The target is Immunity protein 53 from Mycobacteriales, or possibly one domain of it.

Target sequence: MSDDTEVLSTDARLRGHVFYVDGDWFFDVDWVRPDGTRDTDINSYEYGLIDPGPDPRLSGMRIVERIISEFDEKYRDLPYGSPRP

Starting antibody Fv, numbered sequentially along each chain: VH: EVQLQESGPSLVKPSQTLSLTCSVTGDSDKEYLLSWIRKFPGNKLEYMGYIRDDRRKHYHPSLKSRISITRDTSKNQYYLQLNSVTTEDTATYYCASAPLRVWGAGTTVTVSS VL: DIVLTQSPATLSVTPGDSVSLSCRASQSVLDYPHWYQQKSHESPRLLIKYYSETLSGIPSRFSGSGSGTDFTLSINSVETEDFGMYFCQQVFFFHFTFGGGTKLEIK

A model of the two together, with the target as the first chain:
């Protein structure tokens, strides 16, 4: 999995990514439409700011991976569009 | 360098829709993330939600059924709509650029019959 | 939801005193909160990003510290322009929660 790619849930319904805008690093974990695109018309499953530390992209990807792993382990039956419990 | 200013009614009746505008001046670039925040009597702040440059929107879960945040890029304006207001929605409303580094002056809205 | 509890609600001090304002999260956060100052009739002003990174133009007497669930804003030698409300905000889990605020007032 490369730094520029997404992290997907096992069922491919969630897609996490890290991005930089206006001086800050963010992560999103988005719901994915049946056509494979992220659904920007609804709230993300989870999102937040990333501490800029020495490697904010890596830090953000670790957060995304933990959230996705939690979903796969505990929340795989959530309805599409649900917020992170 | 960028400046934000809220505008809209100061009084709204219960059950009506509160509509506010945030106008952006001083910088021709679009805001990447524009947030709405409100301060209740008693000095409590609530982050209401945002709209981002890629049209992504996020809303506080308690408001999700009643809130809409939109923008008009031709006017460099952002809008807040809050439906079905009650007296509990009385607050000072702010817009702010992400992540809350630049704030508007705020506009006080009273919800009263 | 993450609840941020700020204490004390009001802190009365004399200019020149050094003070600490507390912000406690209901669960551990991945990173440190932001801190805001709001003076009477003004908008909130971001003082500190990520607990410890003061913004350009913020006096060095302001500093952040803490970890896990307990965070502190410190003001060394309070000046008269420092009186007002102080808010902490978590920015890591959905919906960016604010604390209830601490009022810093002259004794």
């Amino acid at each position: 999995m490369s730094d520029d790619t997404e992290v997907l849930s096992t069922d491919a319904r969630l897609r996490g990514h890290v991005f930089y805008v206006d001086g800050d690093w963010f992560f999103d974990v988005d719901w994915v439409r049946p056509d494979g695109t992220r659904d920007t018309d609804i709230n993300s499953y989870e999102y937040g700011l990333i501490d800029p530390g020495p490697d904010p992209r890596l830090s953000g990807m670790r957060i995304v991976e933990r959230i996705i792993s939690e979903f796969d382990e505990k929340y795989r039956d959530l309805p599409y569009g649900s917020p992170r419990p | 360098e960028v400046q934000l200013q809220e505008s809209g009614p100061s009084l709204v009746k219960p059950s009506q829709t509160l509509s506010l505008t945030c106008s952006v001046t001083g910088d021709s670039d679009k805001e990447y993330l524009l947030s709405w925040i409100r301060k209740f009597p008693g000095n409590k702040l609530e982050y209401m939600g945002y709209i981002r440059d890629d049209r992504r929107k996020h809303y506080h879960p308690s408001l999700k059924s009643r809130i809409s945040i939109t923008r008009d890029t031709s006017k460099n304006q952002y809008y807040l709509q809050l439906n079905s207001v009650t007296t509990e929605d009385t607050a000072t409303y702010y817009c702010a650029s992400a992540p809350l580094r630049v704030w508007g002056a705020g506009t006080t809205v009273t919800v009263s019959s | 939801d993450i609840v941020l509890t700020q204490s004390p609600a009001t802190l009365s001090v004399t200019p020149g005193d050094s003070v600490s304002l507390s912000c406690r999260a209901s669960q551990s956060v991945l990173d440190y909160p932001h801190w805001y100052q709001q003076k009477s009739h003004e908008s909130p002003r971001l003082l500190i990003k990520y607990y410890s990174e003061t913004l350009s133009g913020i006096p060095s007497r302001f500093s952040g510290s803490g970890s896990g669930t307990d965070f502190t804003l410190s003001i060394n030698s309070v000046e008269t322009e420092d009186f007002g409300m102080y808010f902490c905000q978590q920015v890591f889990f959905f919906h960016f929660t604010f604390g209830g605020g601490t009022k810093l007032e002259i004794k």

All structures and outcomes here are computed rather than measured, so real binding may differ.

What does VL F92S do in CDR-L3, where phenylalanine only grazes target Phe27, Tyr47, Gly48 and Leu49? The modelled interface improves, and this variant becomes the running best. Serine makes equally little contact, but VL Phe96 now reaches target Leu49. Removing an underused ring may let the loop settle more closely.

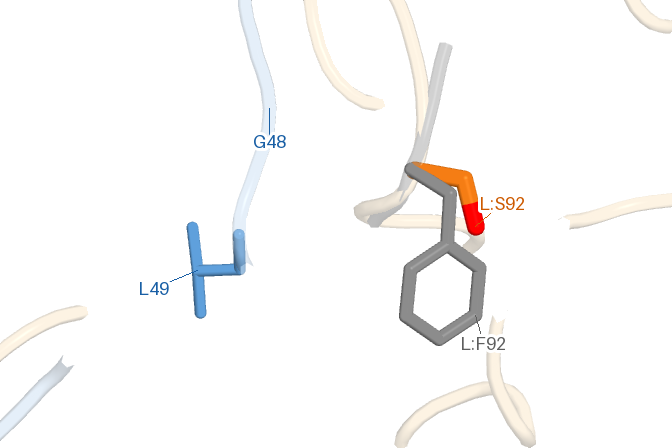
VL F92S beside target Gly48 and Leu49, with the old side chain gray, the new one orange and target residues blue. These views use one predicted model apiece and draw its polar contacts as dashes; the description keeps to bonds found in a majority of the models.

How does VH Y32G with VL Y51F fare, given that these CDR-H1 and CDR-L2 tyrosines only brush target Val21 and Asp51, respectively? Predicted affinity falls. The glycine remains marginally near Val21, and the phenylalanine has no steady target contact. Such small contact changes do not explain the decline.

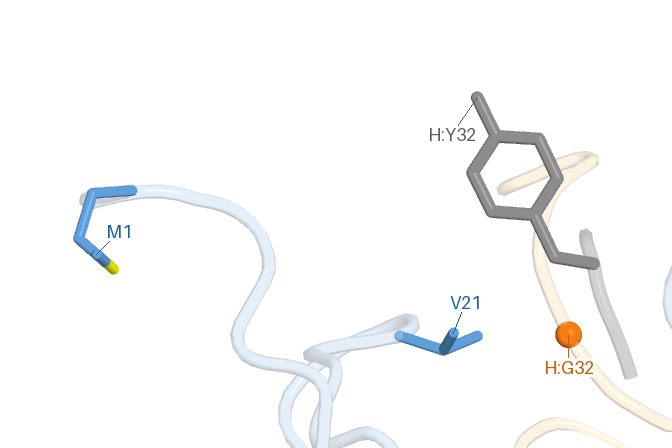
VH Y32G with target Met1 and Val21.

In CDR-H2, VH His58 lies against target Asn43, Ser44 and Tyr47 and hydrogen bonds to Ser44, while VL Phe93 in CDR-L3 rests on target Glu46. What follows from VH H58R with VL F93G? The predicted effect is negative. Both new residues only skim the target, the histidine's hydrogen bonds disappear, and neighboring contacts rearrange. Either replacement could be responsible.

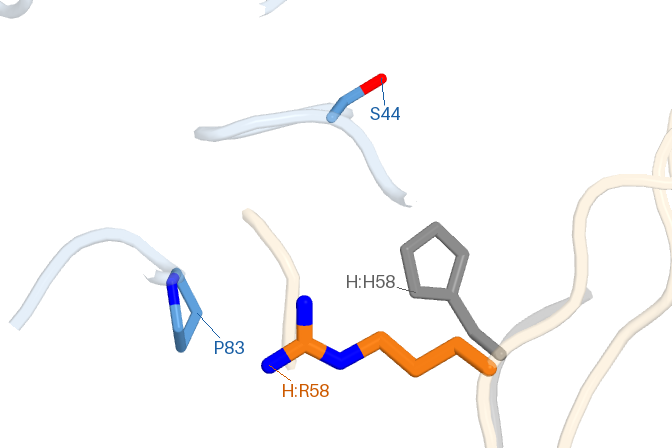
VH H58R with target Ser44 and Pro83, the old binder overlaid on the new pose.

What about VL H95L, at a CDR-L3 histidine in only light contact with target Tyr47? It is predicted to be severely damaging. The model cannot place the antibody reliably, so there are no new contacts to interpret. The histidine may support the loop's shape in a way its target contacts do not reveal.

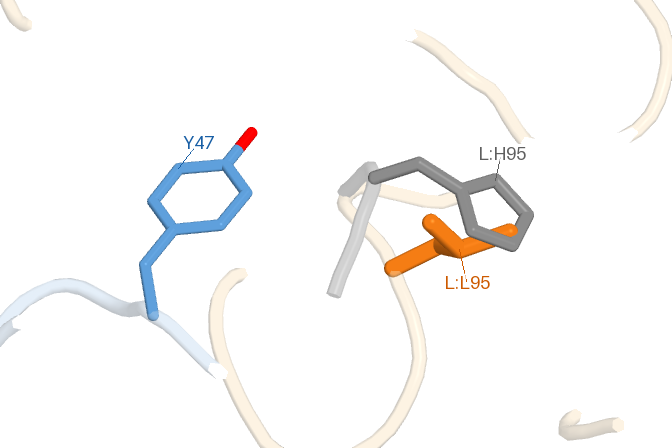
VL H95L near target Tyr47.

VH Asp54 in CDR-H2 forms a salt bridge with target Arg38, and VH His58 hydrogen bonds to target Ser44. What is expected of VH D54P/H58K? The modelled interface deteriorates sharply, leaving no trustworthy binding arrangement. Proline removes a charge and restricts the backbone, while lysine lacks the histidine ring. Both are plausible causes.

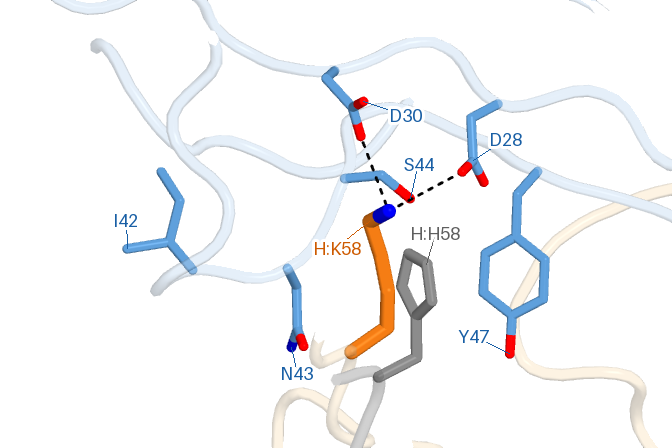
VH H58K with target Asp28, Asp30, Ile42, Asn43, Ser44 and Tyr47.

How does CDR-H3 respond to VH S97H/P99V, where serine hardly reaches target Asp22 and proline sits against target Asp24 and Phe26? The pair is predicted to be advantageous and is carried into the running best. Histidine stays at the fringe of Asp22, while valine contacts Phe26 and target Leu49. Trading an acidic neighbor for a hydrophobic one should suit valine, although neither replacement is tested alone.

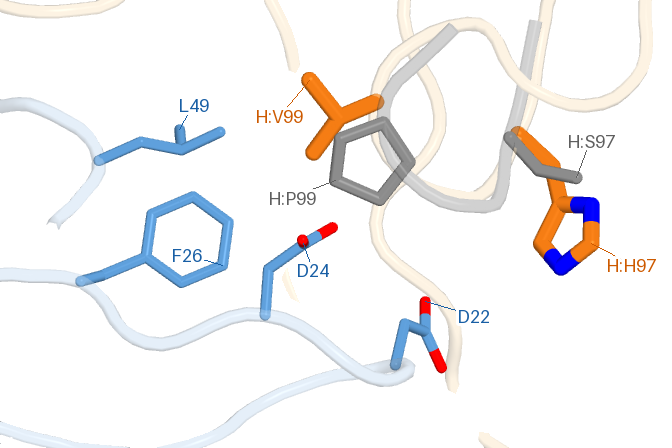
VH S97H/P99V with target Asp22, Asp24, Phe26 and Leu49.

VL Tyr50 in CDR-L2 hydrogen bonds to target Asp24 and covers target Leu49 and Pro52, while VL Phe93 meets target Phe27 and Glu46. What happens with VL Y50W/F93W? Predicted affinity is about unchanged, and the pair is not kept. VL Trp50 loses the hydrogen bond but spans target Leu49 through Pro52, and VL Trp93 additionally reaches target Arg84. Broader packing may offset the lost bond.

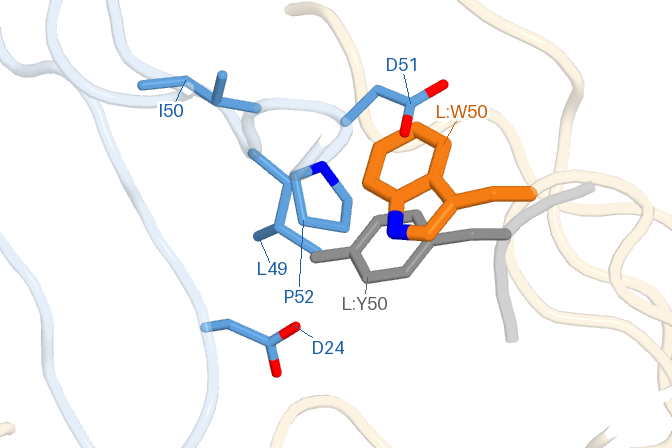
VL Y50W with target Asp24, Leu49, Ile50, Asp51 and Pro52.

What results from VH A98P with VL Y50L, which replaces a CDR-H3 alanine at the edge of target Asp22 and Asp24 and that same tyrosine? The predicted effect is strongly negative, and the antibody's position becomes uncertain. Proline might distort CDR-H3, and leucine offers neither an aromatic face nor a hydroxyl for Asp24. Their contributions cannot be separated.

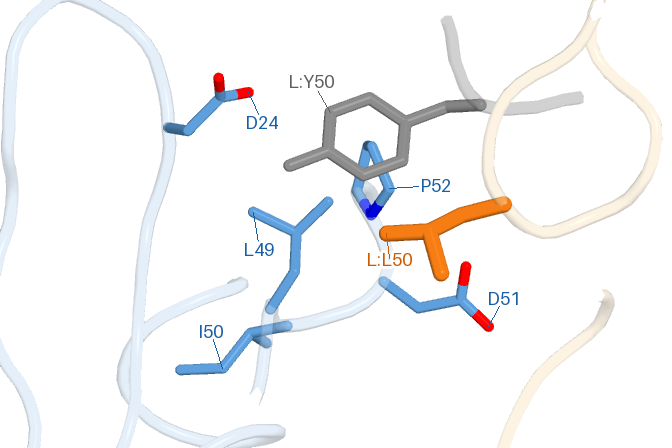
VL Y50L with target Asp24, Leu49, Ile50, Asp51 and Pro52.

VH Tyr59 in CDR-H2 hydrogen bonds to target Asn43 through its own backbone, so how does VH Y59H perform? Predicted affinity drops. Histidine preserves that bond, leaving the result unexplained by target contacts. The tyrosine side chain may help support the antibody itself.

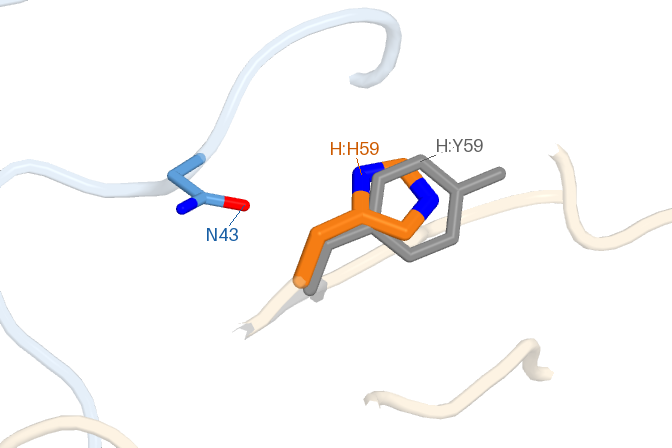
VH Y59H beside target Asn43.

VH Arg52 in CDR-H2 lies on target Phe19 and Val21 and pairs with target Asp28, despite nearby target Arg38. VL Phe96 in CDR-L3 covers target Tyr47, Gly48 and Leu49. Where does VH R52M with VL F96W lead? The modelled interface deteriorates greatly. Methionine contacts target Phe19 and Phe26 but cannot form the salt bridge, and tryptophan meets Phe26 and Tyr47 while missing Gly48 and Leu49. VH Arg56 also loses its salt bridge to target Asp30. The new packing probably cannot repay these losses.

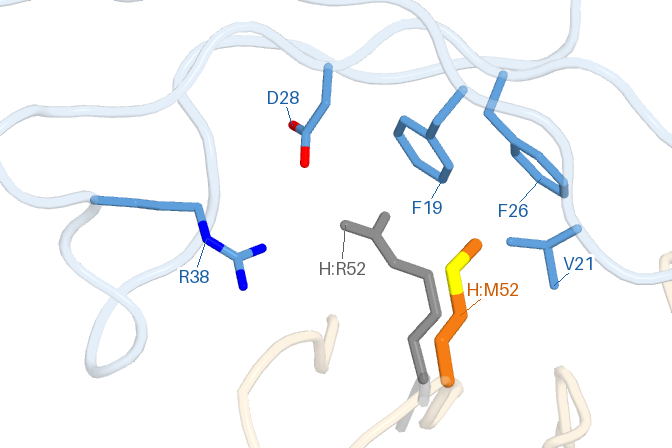
VH R52M with target Phe19, Val21, Phe26, Asp28 and Arg38.

What does VL F96E do on its own, putting an acid in place of the ring over target Tyr47, Gly48 and Leu49? Predicted affinity falls steeply. Glutamate retains only a glancing contact with Tyr47, and VH His58 loses its hold on target Ser44. A charged group probably suits this largely nonpolar patch poorly.

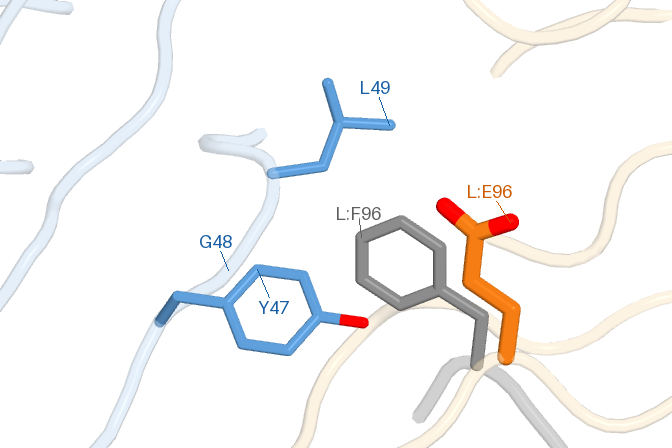
VL F96E with target Tyr47, Gly48 and Leu49.

VH Leu33 in CDR-H1 rests on target Phe26 and makes a backbone hydrogen bond to target Asp22, while VH Arg52 pairs with target Asp28. How does VH L33P/R52H compare with the running best? It is predicted to be highly damaging. Proline shifts to target Val21 and Asp22 without the hydrogen bond, as expected of a residue with no backbone NH. Histidine contacts target Phe19 and Phe26 but makes no salt bridge. Both variants that remove VH Arg52 lose this bridge, which suggests it matters, though each includes another replacement.

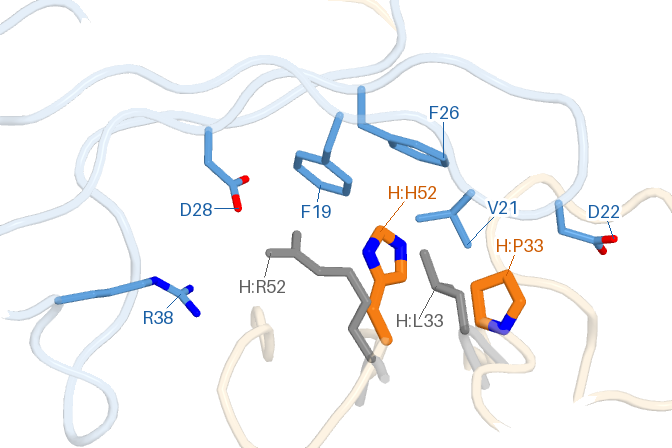
VH L33P/R52H with target Phe19, Val21, Asp22, Phe26, Asp28 and Arg38.

In CDR-H2, VH Arg56 pairs with target Asp30, lies along target Thr40 and hydrogen bonds to target Ser44 and the Ile42 backbone. What comes of VH R56S with VL Y50T, which also replaces the tyrosine bonded to target Asp24? The predicted effect is heavily negative. Serine only brushes target Asp28 and Thr40, while threonine keeps contact with target Leu49 and Pro52 but loses the Asp24 bond. Both side chains are probably too short for their predecessors' polar partners.

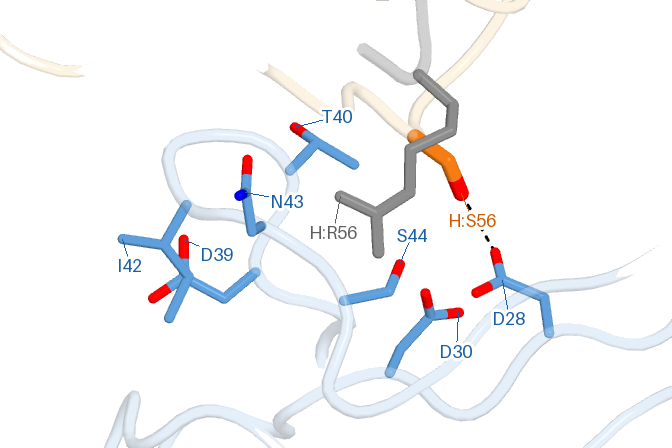
VH R56S with target Asp28, Asp30, Asp39, Thr40, Ile42, Asn43 and Ser44.

VL Phe94 in CDR-L3 touches target Asn43 and Tyr47, and its backbone hydrogen bonds to target Glu46 and Tyr47. What is the effect of VL F94P? The modelled interface deteriorates drastically, with no dependable placement of the antibody. Proline cannot donate a backbone hydrogen bond and restricts the loop, so it likely disrupts the pairing with this target strand.

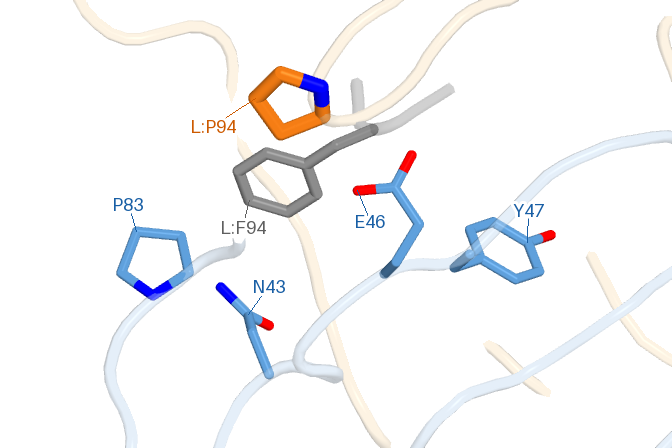
VL F94P with target Asn43, Glu46, Tyr47 and Pro83.

VL Asp31 in CDR-L1 hydrogen bonds to the backbone of target Asp51 while sitting near its negative charge. What does VL D31G change? The replacement is predicted to be tolerated, with no clear gain, and is not retained. Glycine keeps only faint contact with Asp51. Relief from charge repulsion may balance the lost hydrogen bond.

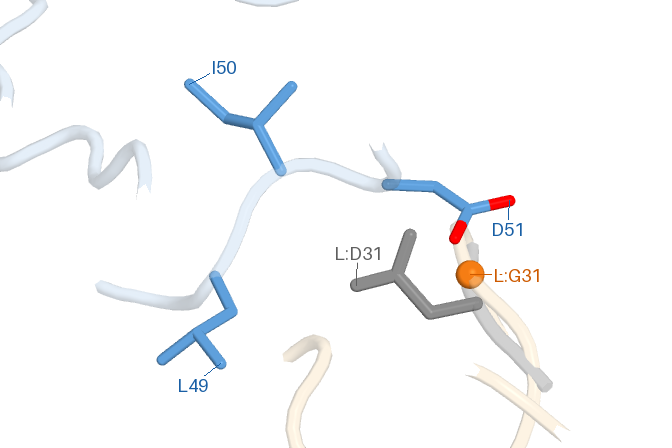
VL D31G with target Leu49, Ile50 and Asp51.

VL Leu30 in CDR-L1 meets target Ile63 on a helix, and VL Val91 in CDR-L3 lies against target Leu49, the two joined by a backbone hydrogen bond. How does VL L30Y/V91Y fare? Predicted affinity falls markedly. The tyrosines preserve those contacts, and VL Tyr30 adds target Phe27. However, VL Phe94 loses its packing and backbone bond with target Tyr47, and VL Asp31 loses its bond to target Asp51. The added bulk may push neighboring residues out of position.

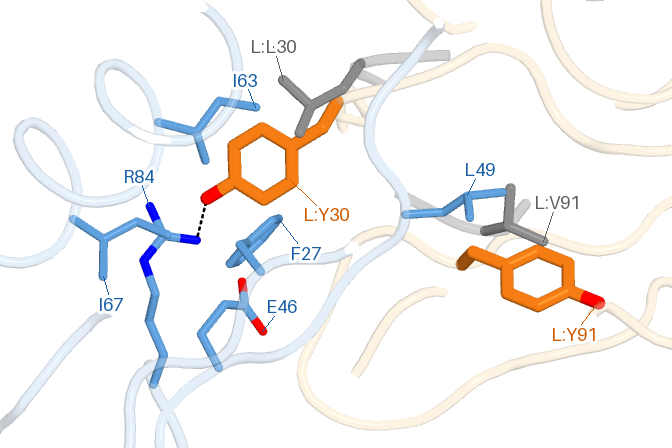
VL L30Y/V91Y with target Phe27, Glu46, Leu49, Ile63, Ile67 and Arg84.

What does VH H58R do alone, replacing the histidine that sits against target Asn43, Ser44 and Tyr47? The predicted effect is strongly negative. Arginine keeps only the Tyr47 contact and makes no hydrogen bond to Ser44, while VH Arg56 loses target Thr40 and Ile42. With the earlier arginine and lysine variants, this suggests that the site suits a compact polar ring better than a long positive side chain.

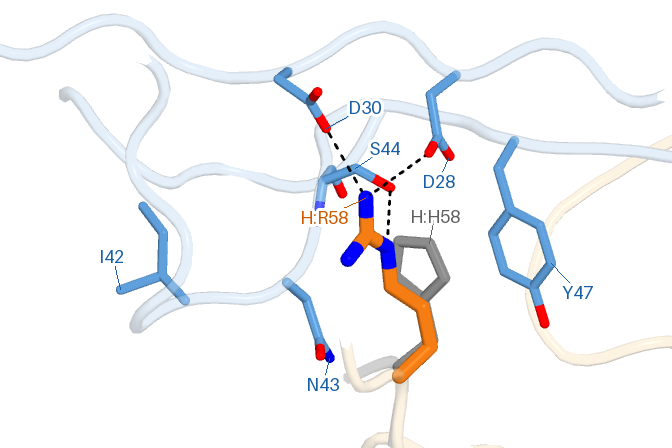
VH H58R with target Asp28, Asp30, Ile42, Asn43, Ser44 and Tyr47.

VH Val99 contacts target Phe26 and Leu49, and VL Phe94 lies against target Asn43 and Tyr47 with its backbone bonded to target Glu46 and Tyr47. What follows from VH V99I with VL F94S? Predicted affinity rises, and this variant becomes the running best. Isoleucine keeps valine's partners. Serine preserves the backbone bonds and adds hydrogen bonds to Glu46 and the Tyr47 backbone, although VH Tyr50 loses contact with Tyr47. Fuller hydrophobic packing, the new bonds, or both could explain the gain. Beside the proline result, this suggests that the backbone at VL 94 matters more than the ring.

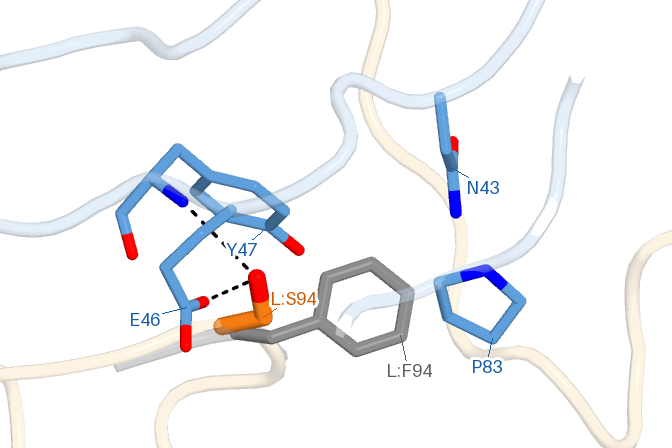
VL F94S with target Asn43, Glu46, Tyr47 and Pro83.

That variant is the overall best, combining VH S97H/P99I with VL F92S/F94S. Its interface is confidently modelled and is predicted to be much better than the starting one.

Final sequence: VH: EVQLQESGPSLVKPSQTLSLTCSVTGDSDKEYLLSWIRKFPGNKLEYMGYIRDDRRKHYHPSLKSRISITRDTSKNQYYLQLNSVTTEDTATYYCAHAILRVWGAGTTVTVSS VL: DIVLTQSPATLSVTPGDSVSLSCRASQSVLDYPHWYQQKSHESPRLLIKYYSETLSGIPSRFSGSGSGTDFTLSINSVETEDFGMYFCQQVSFSHFTFGGGTKLEIK

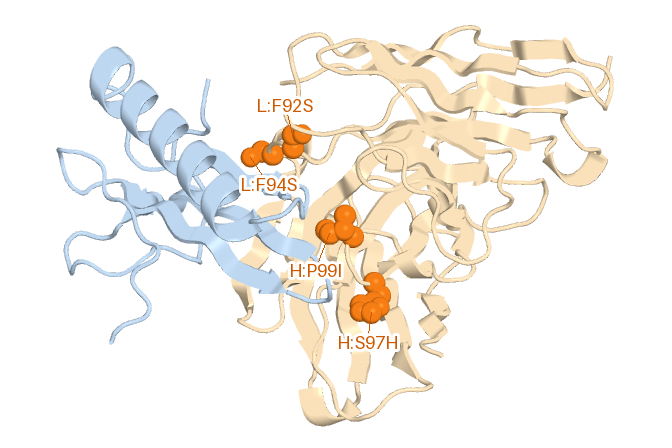
The whole final complex, with the target pale blue, the antibody pale orange and side chains that differ from the start as orange spheres.

The predictions favor a CDR-L3 that hydrogen bonds through its backbone to the target strand from Glu46 to Leu49. The best combination has valine at VL 91, small polar serines at VL 92 and 94, histidine at VL 95 and phenylalanine at VL 96. Beside it, target Phe26 and Leu49 appear to suit aliphatic side chains, supplied by VH Leu33 and VH Ile99, while VL Leu30 meets target Ile63.

On the polar side, the predictions favor keeping VH Arg52 and Arg56 against target Asp28 and Asp30, VH His58 at target Ser44, and tyrosine at VH 59. In the final model, VH His97 also hydrogen bonds to target Asp22, and VL Lys49 pairs with target Asp24. A large aromatic seems suitable at VL 50, though the evidence comes from paired replacements, and VL Asp31 appears dispensable.

The clearest things to avoid, as predicted from single replacements, are arginine at VH 58, proline at VL 94, leucine at VL 95 and glutamate at VL 96. Paired replacements also argue against introducing prolines elsewhere in the contact loops, removing the CDR-H2 arginines, or enlarging VL 30 and 91 together.